User: The target is a DUF4259 domain-containing protein from Actinomycetes.

Target sequence: MGTWGSGPFDNDTAEDTLEELDEMSQRDREETVGSVFRSAVRGARSPSASVLPEEVIVAAAVVAANTPAGARVDWNEDYPSITGWLAKPISPALAASAVEGLQAALPADGWYWGGWKEPQDKAEAEWIDRITSILREVQHPVNHLETGYSP

Starting minibinder: PPLRAMNKARRAKAFEAILEGGKARLRDFLERKRILKALANSGKVSKEEREEAQRKHDRTIEIEEEYKVYHAKRKKLRLKKDAKLDAQEKARGQ

In silico complex, binder last:
């Protein structure tokens, strides 16, 4: 549901969220993104959920941007400082919370994806898959580089 | 909190984009329902294919209703945020 593009920051809700986070301390940012993920999970069972999917996506992207893998991604020219917004290293618990939030806000069979896709929707899905992969790497850093094994 | 004058102009365009996105999504739902209803009633496909088209049609109705709830909430929150920001800018003399 990007307003002017398919990236995680390409909508008005995302920009509002980033503006608010930009004004916060590092500690307040961490509390805020964690709260967004918890709200998303709680609201998955209610159509009156207080957070929008776009807010969850932005929060997850900010967490991902503060990981080693995420620091290499070109997130957005307008927000170059986001890679310094959270305390490092990103904890596996926060990364797990972000993935749970994304899954709760964006169920595969839900309205957000519509069941059919224009190319721009596919690009958005690819961004979300990328964010999820980065976050899962934090949780399971040795699974991708398993010693002495090849899948 | 002033990010940039560009951000305020982008907010105005964002509301227009929300309205246009809503119209486009609803047109896509309408077209999908028309195609699926035609298939569900077609003598040119198997009974199994007609039944599947009917299930997809009914699912599309459910998805459309959920989208409408989201869209109304997104519009309401955008208007509320813009009103808050406008009030803050007025209080600051900007």
């Amino acid at each position: 549901m990007g307003t002017w593009g398919s990236g995680p920051f390409d909508n008005d809700t995302a920009e509002d969220t980033l503006e608010e986070l930009d004004e916060m301390s590092q500690r307040d940012r961490e509390e805020t993104v964690g709260s967004v993920f918890r709200s998303a999970v709680r609201g998955a069972r209610s159509p009156s959920a207080s957070v929008l999917p776009e807010e969850v996506i932005v929060a997850a992207a900010v967490v991902a941007a503060n990981t080693p893998a995420g620091a290499r991604v070109d997130w957005n020219e307008d927000y170059p400082s986001i890679t310094g917004w959270l305390a490092k290293p990103i904890s596996p618990a926060l990364a797990a919370s972000a993935v749970e939030g994304l899954q709760a806000a964006l169920p595969a069979d839900g309205w957000y994806w519509g069941g059919w896709k224009e190319p721009q929707d596919k690009a958005e899905a690819e961004w979300i898959d990328r964010i999820t992969s980065i976050l899962r790497e934090v949780q399971h850093p040795v699974n991708h580089l398993e010693t002495g094994y090849s899948p | 909190p002033p990010l940039r004058a560009m951000n305020k102009a982008r907010r105005a365009k964002a509301f227009e984009a929300i309205l246009e996105g809503g119209k486009a999504r609803l047109r896509d739902f309408l077209e999908r329902k028309r195609i699926l209803k035609a298939l569900a009633n077609s003598g040119k496909v198997s009974k199994e294919e007609r039944e599947e088209a009917q299930r997809k049609h009914d699912r599309t109705i459910e998805i459309e209703e959920e989208y409408k709830v989201y869209h109304a909430k997104r519009k309401k929150l955008r208007l509320k945020k813009d009103a808050k920001l406008d009030a803050q800018e007025k209080a600051r003399g900007q």

All structures and binding outcomes here are computed rather than measured.

The first trial makes two changes to the binder, R32Q and L77I. In helix 1, R32 hydrogen-bonds to the target's G114 backbone and rests against its W116; in helix 2, L77 touches target L52. Does this variant hold on more tightly than the start, our reference?

Model: Seemingly not; its predicted grip loosens greatly. No reliable bound arrangement emerges. Glutamine lacks arginine's reach and charge, and isoleucine branches closer to the backbone than leucine, so either could be responsible.

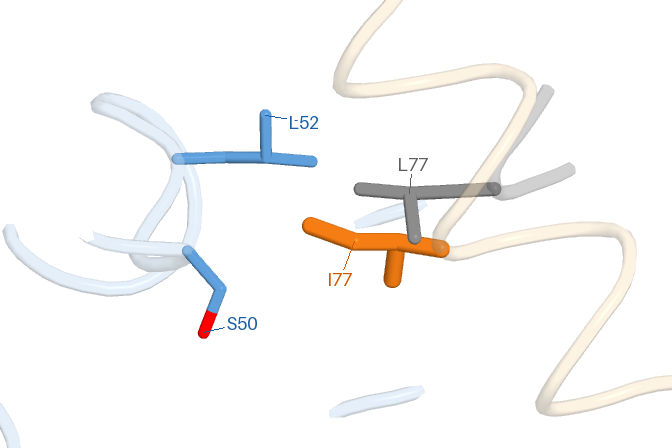
L77I near target S50 and L52, with the old side chain gray, the new one orange and target residues blue. Here and below, any dashes link polar atoms that lie close in one sampled model; the text follows the consensus of the predictions, so the two can differ.

User: Is R32K alone, at that same contact with target G114 and W116, expected to increase affinity?

Model: No; a large decrease is expected. K32 makes no lasting contact, and binder R25 trades its bond to the target's W111 backbone for a salt bridge with target D121. Charge alone seems insufficient: arginine's flat, hydrogen-bonding tip probably suits this loop better.

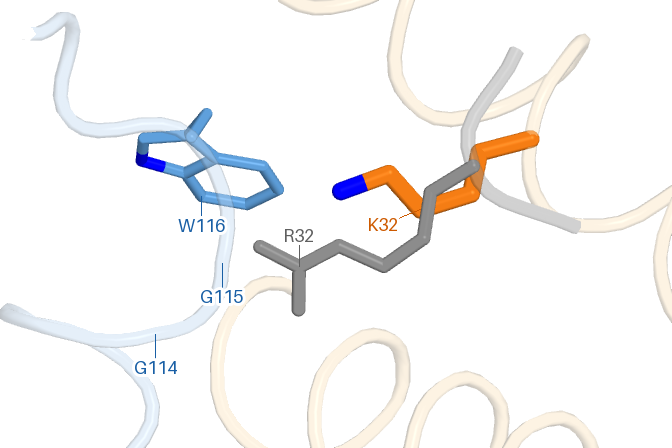
R32K beside target G114, G115 and W116.

User: Binder Y67, in helix 2, lies against target W111. Is Y67W worth synthesizing for tighter binding?

Model: No, it is predicted to bind far worse. Its placement is too uncertain to read contacts from, but the larger ring may not fit beside W111.

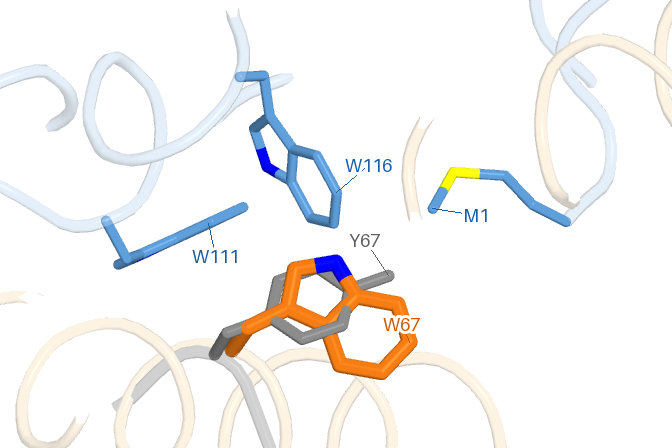
Y67W with target M1, W111 and W116.

User: This trial pairs Y67R, at that W111 contact, with R10P. In helix 1, R10 touches target W4 and E15 and forms salt bridges with E15 and D78. Would the pair be a gain or a loss?

Model: A large predicted loss, with no dependable model of the complex. Proline cannot keep those bridges and may disturb the helix, while arginine may replace the aromatic packing poorly. Their effects cannot be separated.

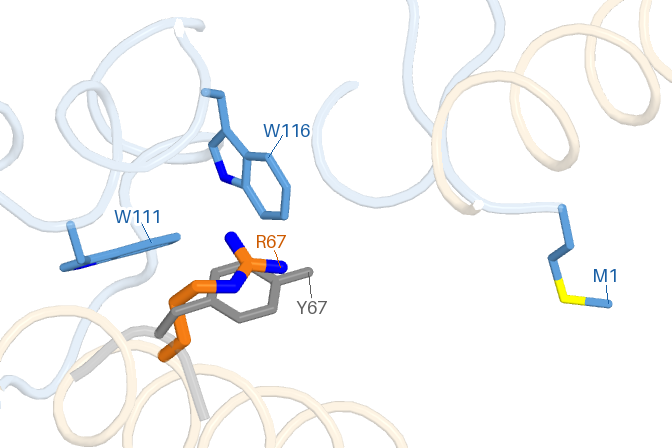
Y67R with target M1, W111 and W116.

User: Next come L3A and I63N. L3, in the binder's opening loop, grazes target E19, D22 and Y79; I63, in helix 2, sits against target W111 and G114. Is this a stronger binder than the reference, or a weaker one?

Model: A stronger one in the predictions, so it becomes the reference. N63 hydrogen-bonds to the target's D109 backbone and nestles against its G110 and W111, while A3 only brushes target D78. Binder R59 gains a salt bridge with D109. A polar amide plausibly suits this loop's exposed backbone, though neither change is tested alone.

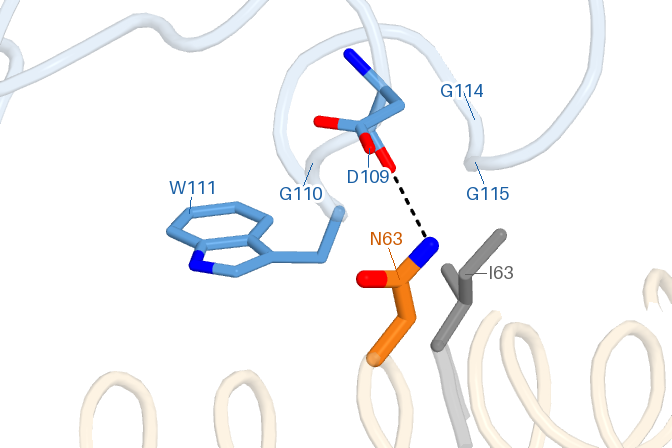
I63N among target D109, G110, W111, G114 and G115.

User: Now R25T and R74E. In helix 1, R25 bonds to the target's W111 backbone; in helix 2, R74 touches target M1 and L52 and bridges to D12 and E54. Does this variant hold on more tightly?

Model: Seemingly not; the modelled grip is far looser, and the binder has no clear placement. Threonine is probably too short for the backbone bond, and glutamate would face acidic target residues.

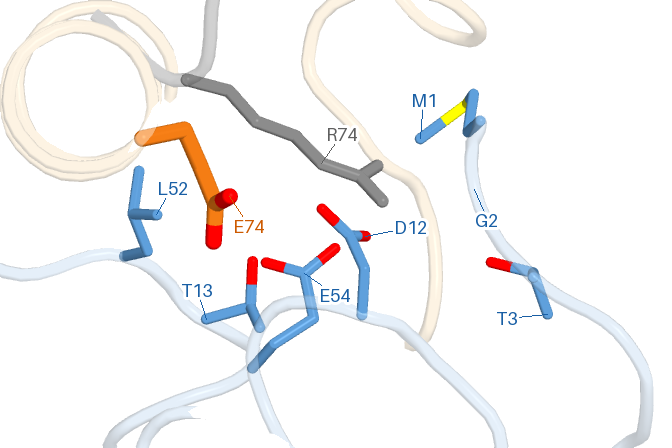
R74E, overlaid on the earlier pose, near target M1, D12, L52 and E54.

User: N7, in the binder's opening loop, now hydrogen-bonds to target E15. Is N7L expected to increase affinity?

Model: No; about the same affinity is expected, and the reference stays. L7 merely skims E15, and binder R78 and K81 lose bridges to target D16 and E20. These polar contacts may contribute little.

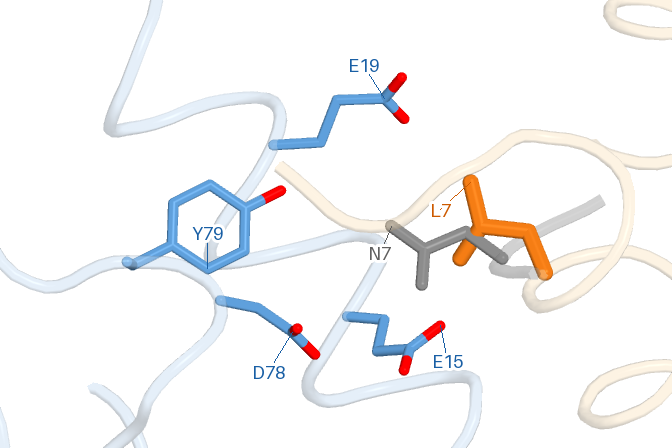
N7L near target E15, E19, D78 and Y79.

User: Binder L36, in helix 1, has no consistent target contact. Is L36K worth making if I want tighter binding?

Model: No, predicted binding is far worse, with no trustworthy pose. The contacts do not explain this; leucine may help support the binder's own fold.

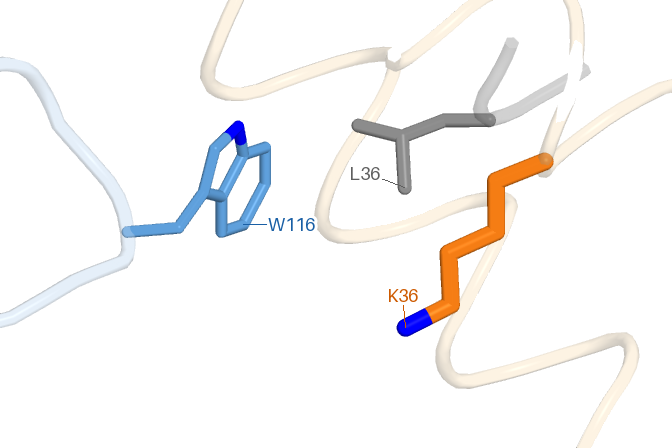
L36K, overlaid on the earlier pose, near target W116.

User: Binder G21, in helix 1, makes no regular target contact, while K73, in helix 2, bonds to the target's S50 backbone and leans on its L52. Would G21F with K73L be a gain or a loss?

Model: A large computed loss, leaving the bound arrangement uncertain. Leucine's side chain cannot make lysine's hydrogen bond, and phenylalanine may crowd a space that glycine leaves open.

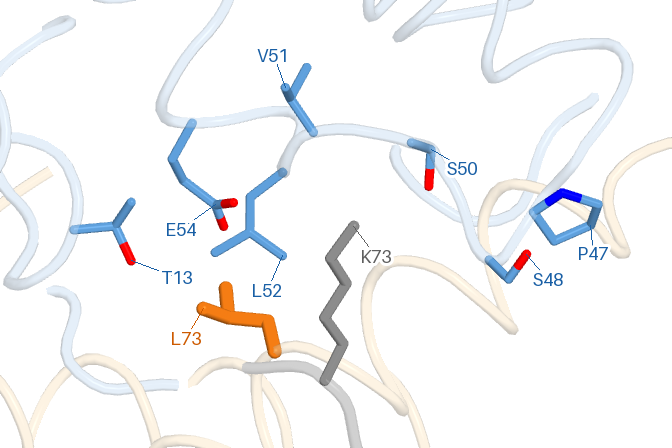
K73L, overlaid on the earlier pose, near target P47, S50 and L52.

User: R74N alone replaces the arginine that touches target M1 and L52 and pairs with D12 and E54. Which describes it better, stronger or weaker than the reference?

Model: Weaker, as modelled. N74 only grazes target T13 and L52, and binder R78 also loses its bridge to D12, although K81 gains one to target D16. In this pose, a short neutral side chain apparently cannot replace arginine's reach to the acidic pair.

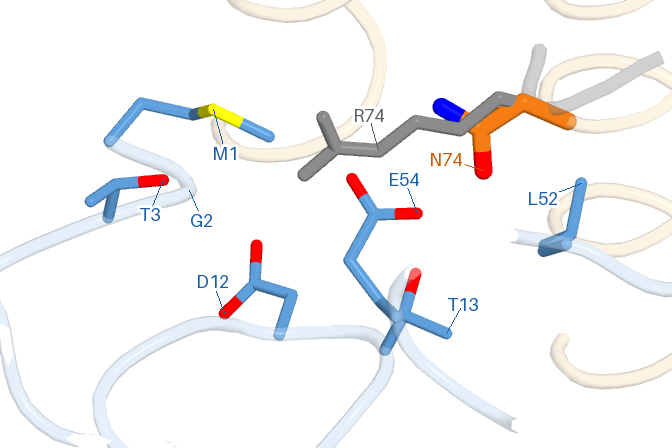
R74N with target D12, T13, L52 and E54.

User: R10D reverses the charge of the binder residue that touches target W4 and bridges to E15 and D78. Does this variant grip more tightly?

Model: Seemingly yes, by prediction, and it becomes the reference. D10 itself has no stable target contact, but the binder shifts and its opening loop engages: P2 meets target W4, the A3 backbone bonds to target D12, and R4 bridges to target E15. Binder R74 loses its bridge to D12. The benefit is probably indirect, with the loop taking over R10's partners.

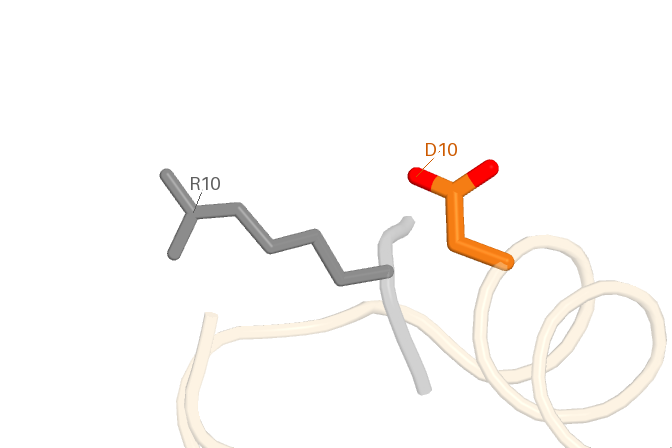
R10D, with the old binder overlaid on the new pose and no target residue near enough to draw.

User: In helix 2, binder V69 now touches target P47, while R74 lies against target M1 and bonds to its backbone. Are V69W and R74Y together expected to raise affinity?

Model: No; a large drop is expected, and no convincing complex forms in the model. Either bulky ring might crowd this face of the helix.

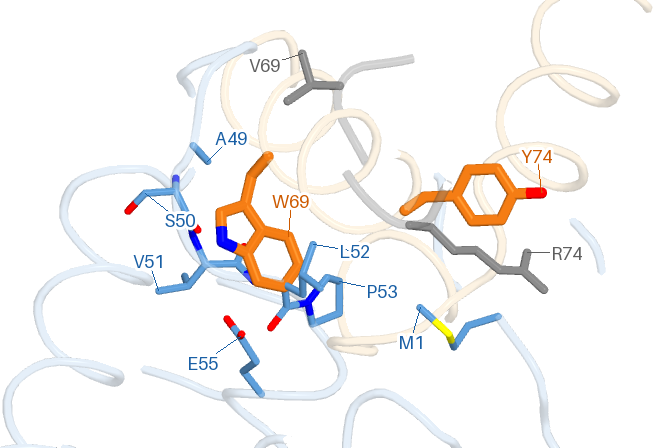
R74Y and V69W, overlaid on the earlier pose, near target M1, A49, S50 and L52.

User: Next are N63T and Y70L, both in helix 2. N63 bonds to the target's D109 backbone and touches its G110. Y70 contacts target L52, P53, E54 and W111, and hydrogen-bonds to E54. Is this variant worth synthesizing?

Model: No, it is predicted to bind far worse, and its position is unresolved. Leucine lacks tyrosine's broad ring and hydroxyl, and threonine may not reach the D109 backbone. Either loss could matter.

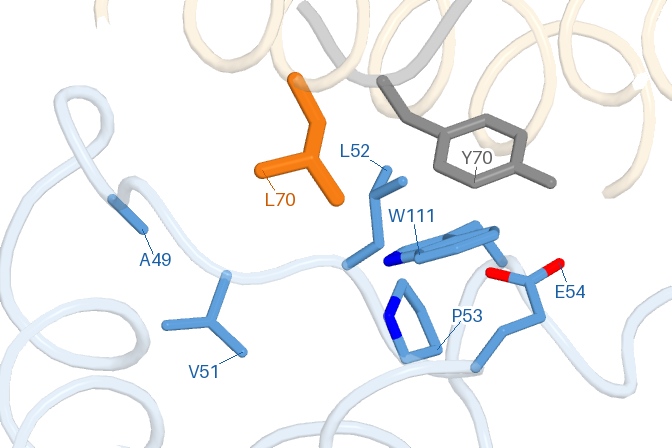
Y70L among target L52, P53, E54 and W111.

User: Binder R74 and R78, a turn apart in helix 2, both touch target M1. R74 also bonds to its backbone, and R78 bridges to target D12. Would R74Q with R78F be a gain or a loss?

Model: A predicted gain, and both changes enter the reference. Q74 keeps the M1 contacts and adds a hydrogen bond to target T13, while F78 rests against M1. Binder positions 78 and 81 give up their bridges to D12. The added bond or the ring against methionine may outweigh that cost. Glutamine reaches farther than the asparagine tried earlier, but the pose and accompanying change also differ.

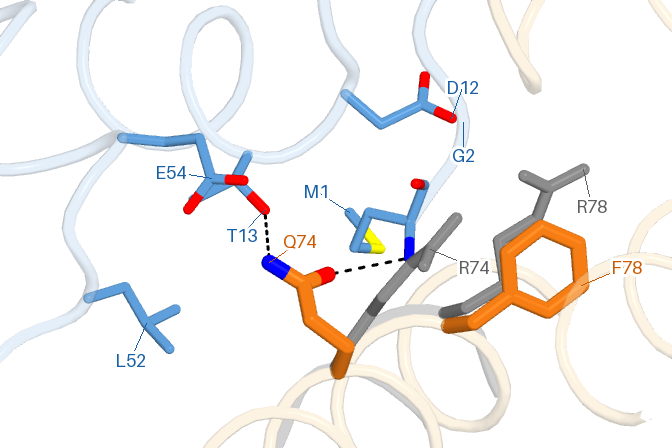
R74Q and R78F near target M1, D12 and T13.

User: Binder P2, in the opening loop, sits against target W4, and E66, in helix 2, against target P47. Do P2H and E66M make a stronger binder or a weaker one?

Model: A far weaker one, by prediction. M66 still touches P47, but H2 lies against target E15 instead of W4. Binder A3 and Q74 lose their hydrogen bonds to target D12 and M1, and R4 its bridge to target D78. Rigid proline may hold the loop in place, though E66M could share the blame.

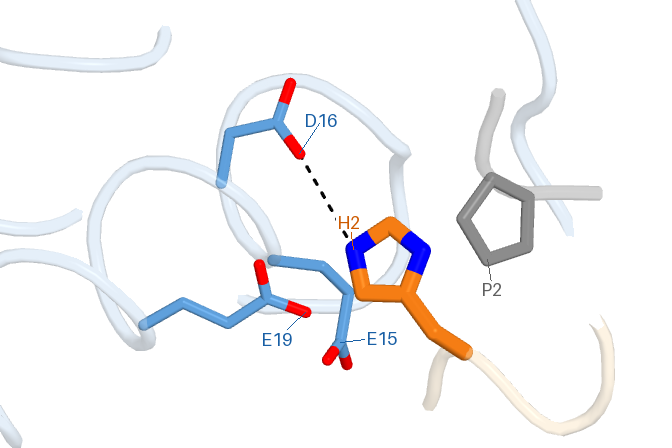
P2H near target E15, D16 and E19, with the old binder overlaid on the new pose.

User: P2G alters that same W4 contact, together with K81R in helix 2, where lysine bridges to target D16. Does this variant hold on more tightly?

Model: Seemingly not; its computed grip loosens sharply. R81 bridges to both target D12 and D16, yet G2 hardly reaches W4. Binder R4 swaps target D78 for E19, Q74 loses its bond to target M1, and L77 comes away from M1. This again suggests that proline organizes the loop, although its replacement is not isolated.

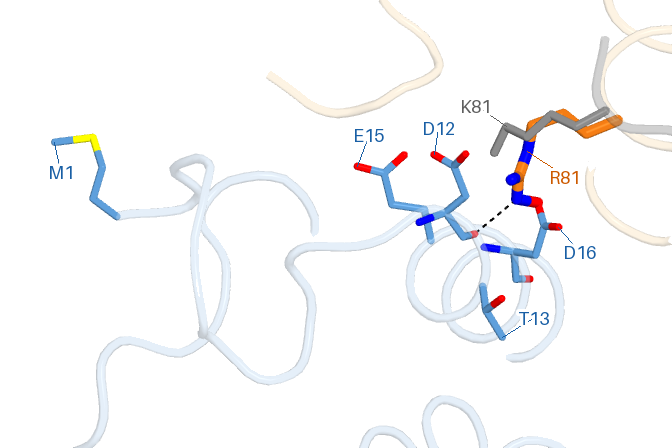
K81R near target M1, D12 and D16.

User: In helix 2, binder R59 touches target D109 and forms a salt bridge with it, while L77 contacts target M1. Is R59D with L77I expected to increase affinity?

Model: No; a large decrease is expected, with no reliable placement. Aspartate would probably repel D109, and isoleucine may suit the helix less well than leucine. L77I never appears alone, so its share is unknown.

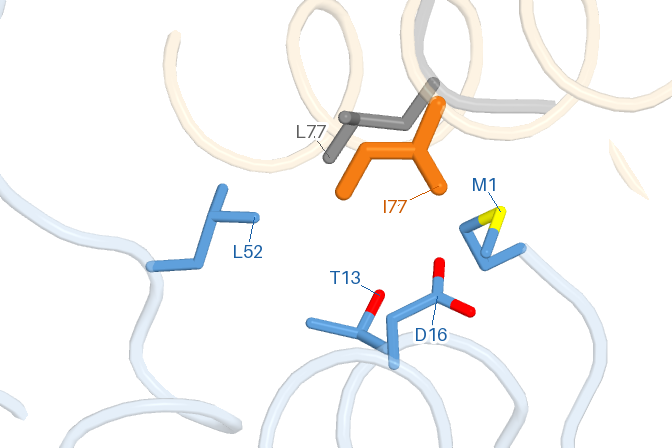
L77I, overlaid on the earlier pose, near target M1, T13, D16 and L52.

User: Which design is best overall, and what does this target want from a binder?

Model: The best carries L3A, R10D, I63N, R74Q and R78F, and is predicted to bind far better than the start, with a confidently modelled interface.

Its sequence: PPARAMNKADRAKAFEAILEGGKARLRDFLERKRILKALANSGKVSKEEREEAQRKHDRTIENEEEYKVYHAKQKKLFLKKDAKLDAQEKARGQ

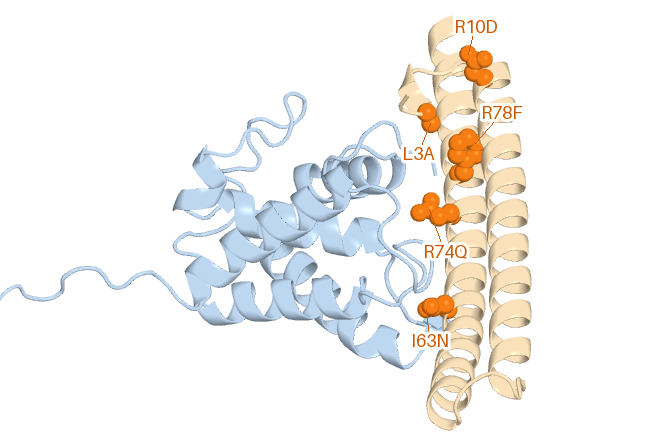
The whole final complex, with the target pale blue, the binder pale orange and side chains that differ from the start as orange spheres.

The predictions favor tyrosines at binder positions 67 and 70 against target W111, with Y70 also covering target L52 to E54. Around them, they favor hydrogen-bond donors that reach the target's loop backbones: binder R25 to W111, N63 to D109 and W111, and K73 to S50. Binder R59 supplies a positive partner for target D109.

Near the target's N-terminus, they favor binder Q74, L77 and F78 gathered around M1. Aspartate is preferred to arginine at binder position 10, apparently letting the opening loop engage: P2 on target W4, the A3 backbone on D12, and R4 on E15 and D78.

The clearest things to avoid are tryptophan at 67 and lysine at 32 or 36, even though R32 and L36 make no steady target contact in the final model. Asparagine at 74 is also disfavored in the earlier pose. Paired changes argue less directly against replacing P2 or Y70, or placing acidic residues at 59 or 74. Extra salt bridges alone do not ensure better predicted binding, so each change is best judged by what happens across the whole interface.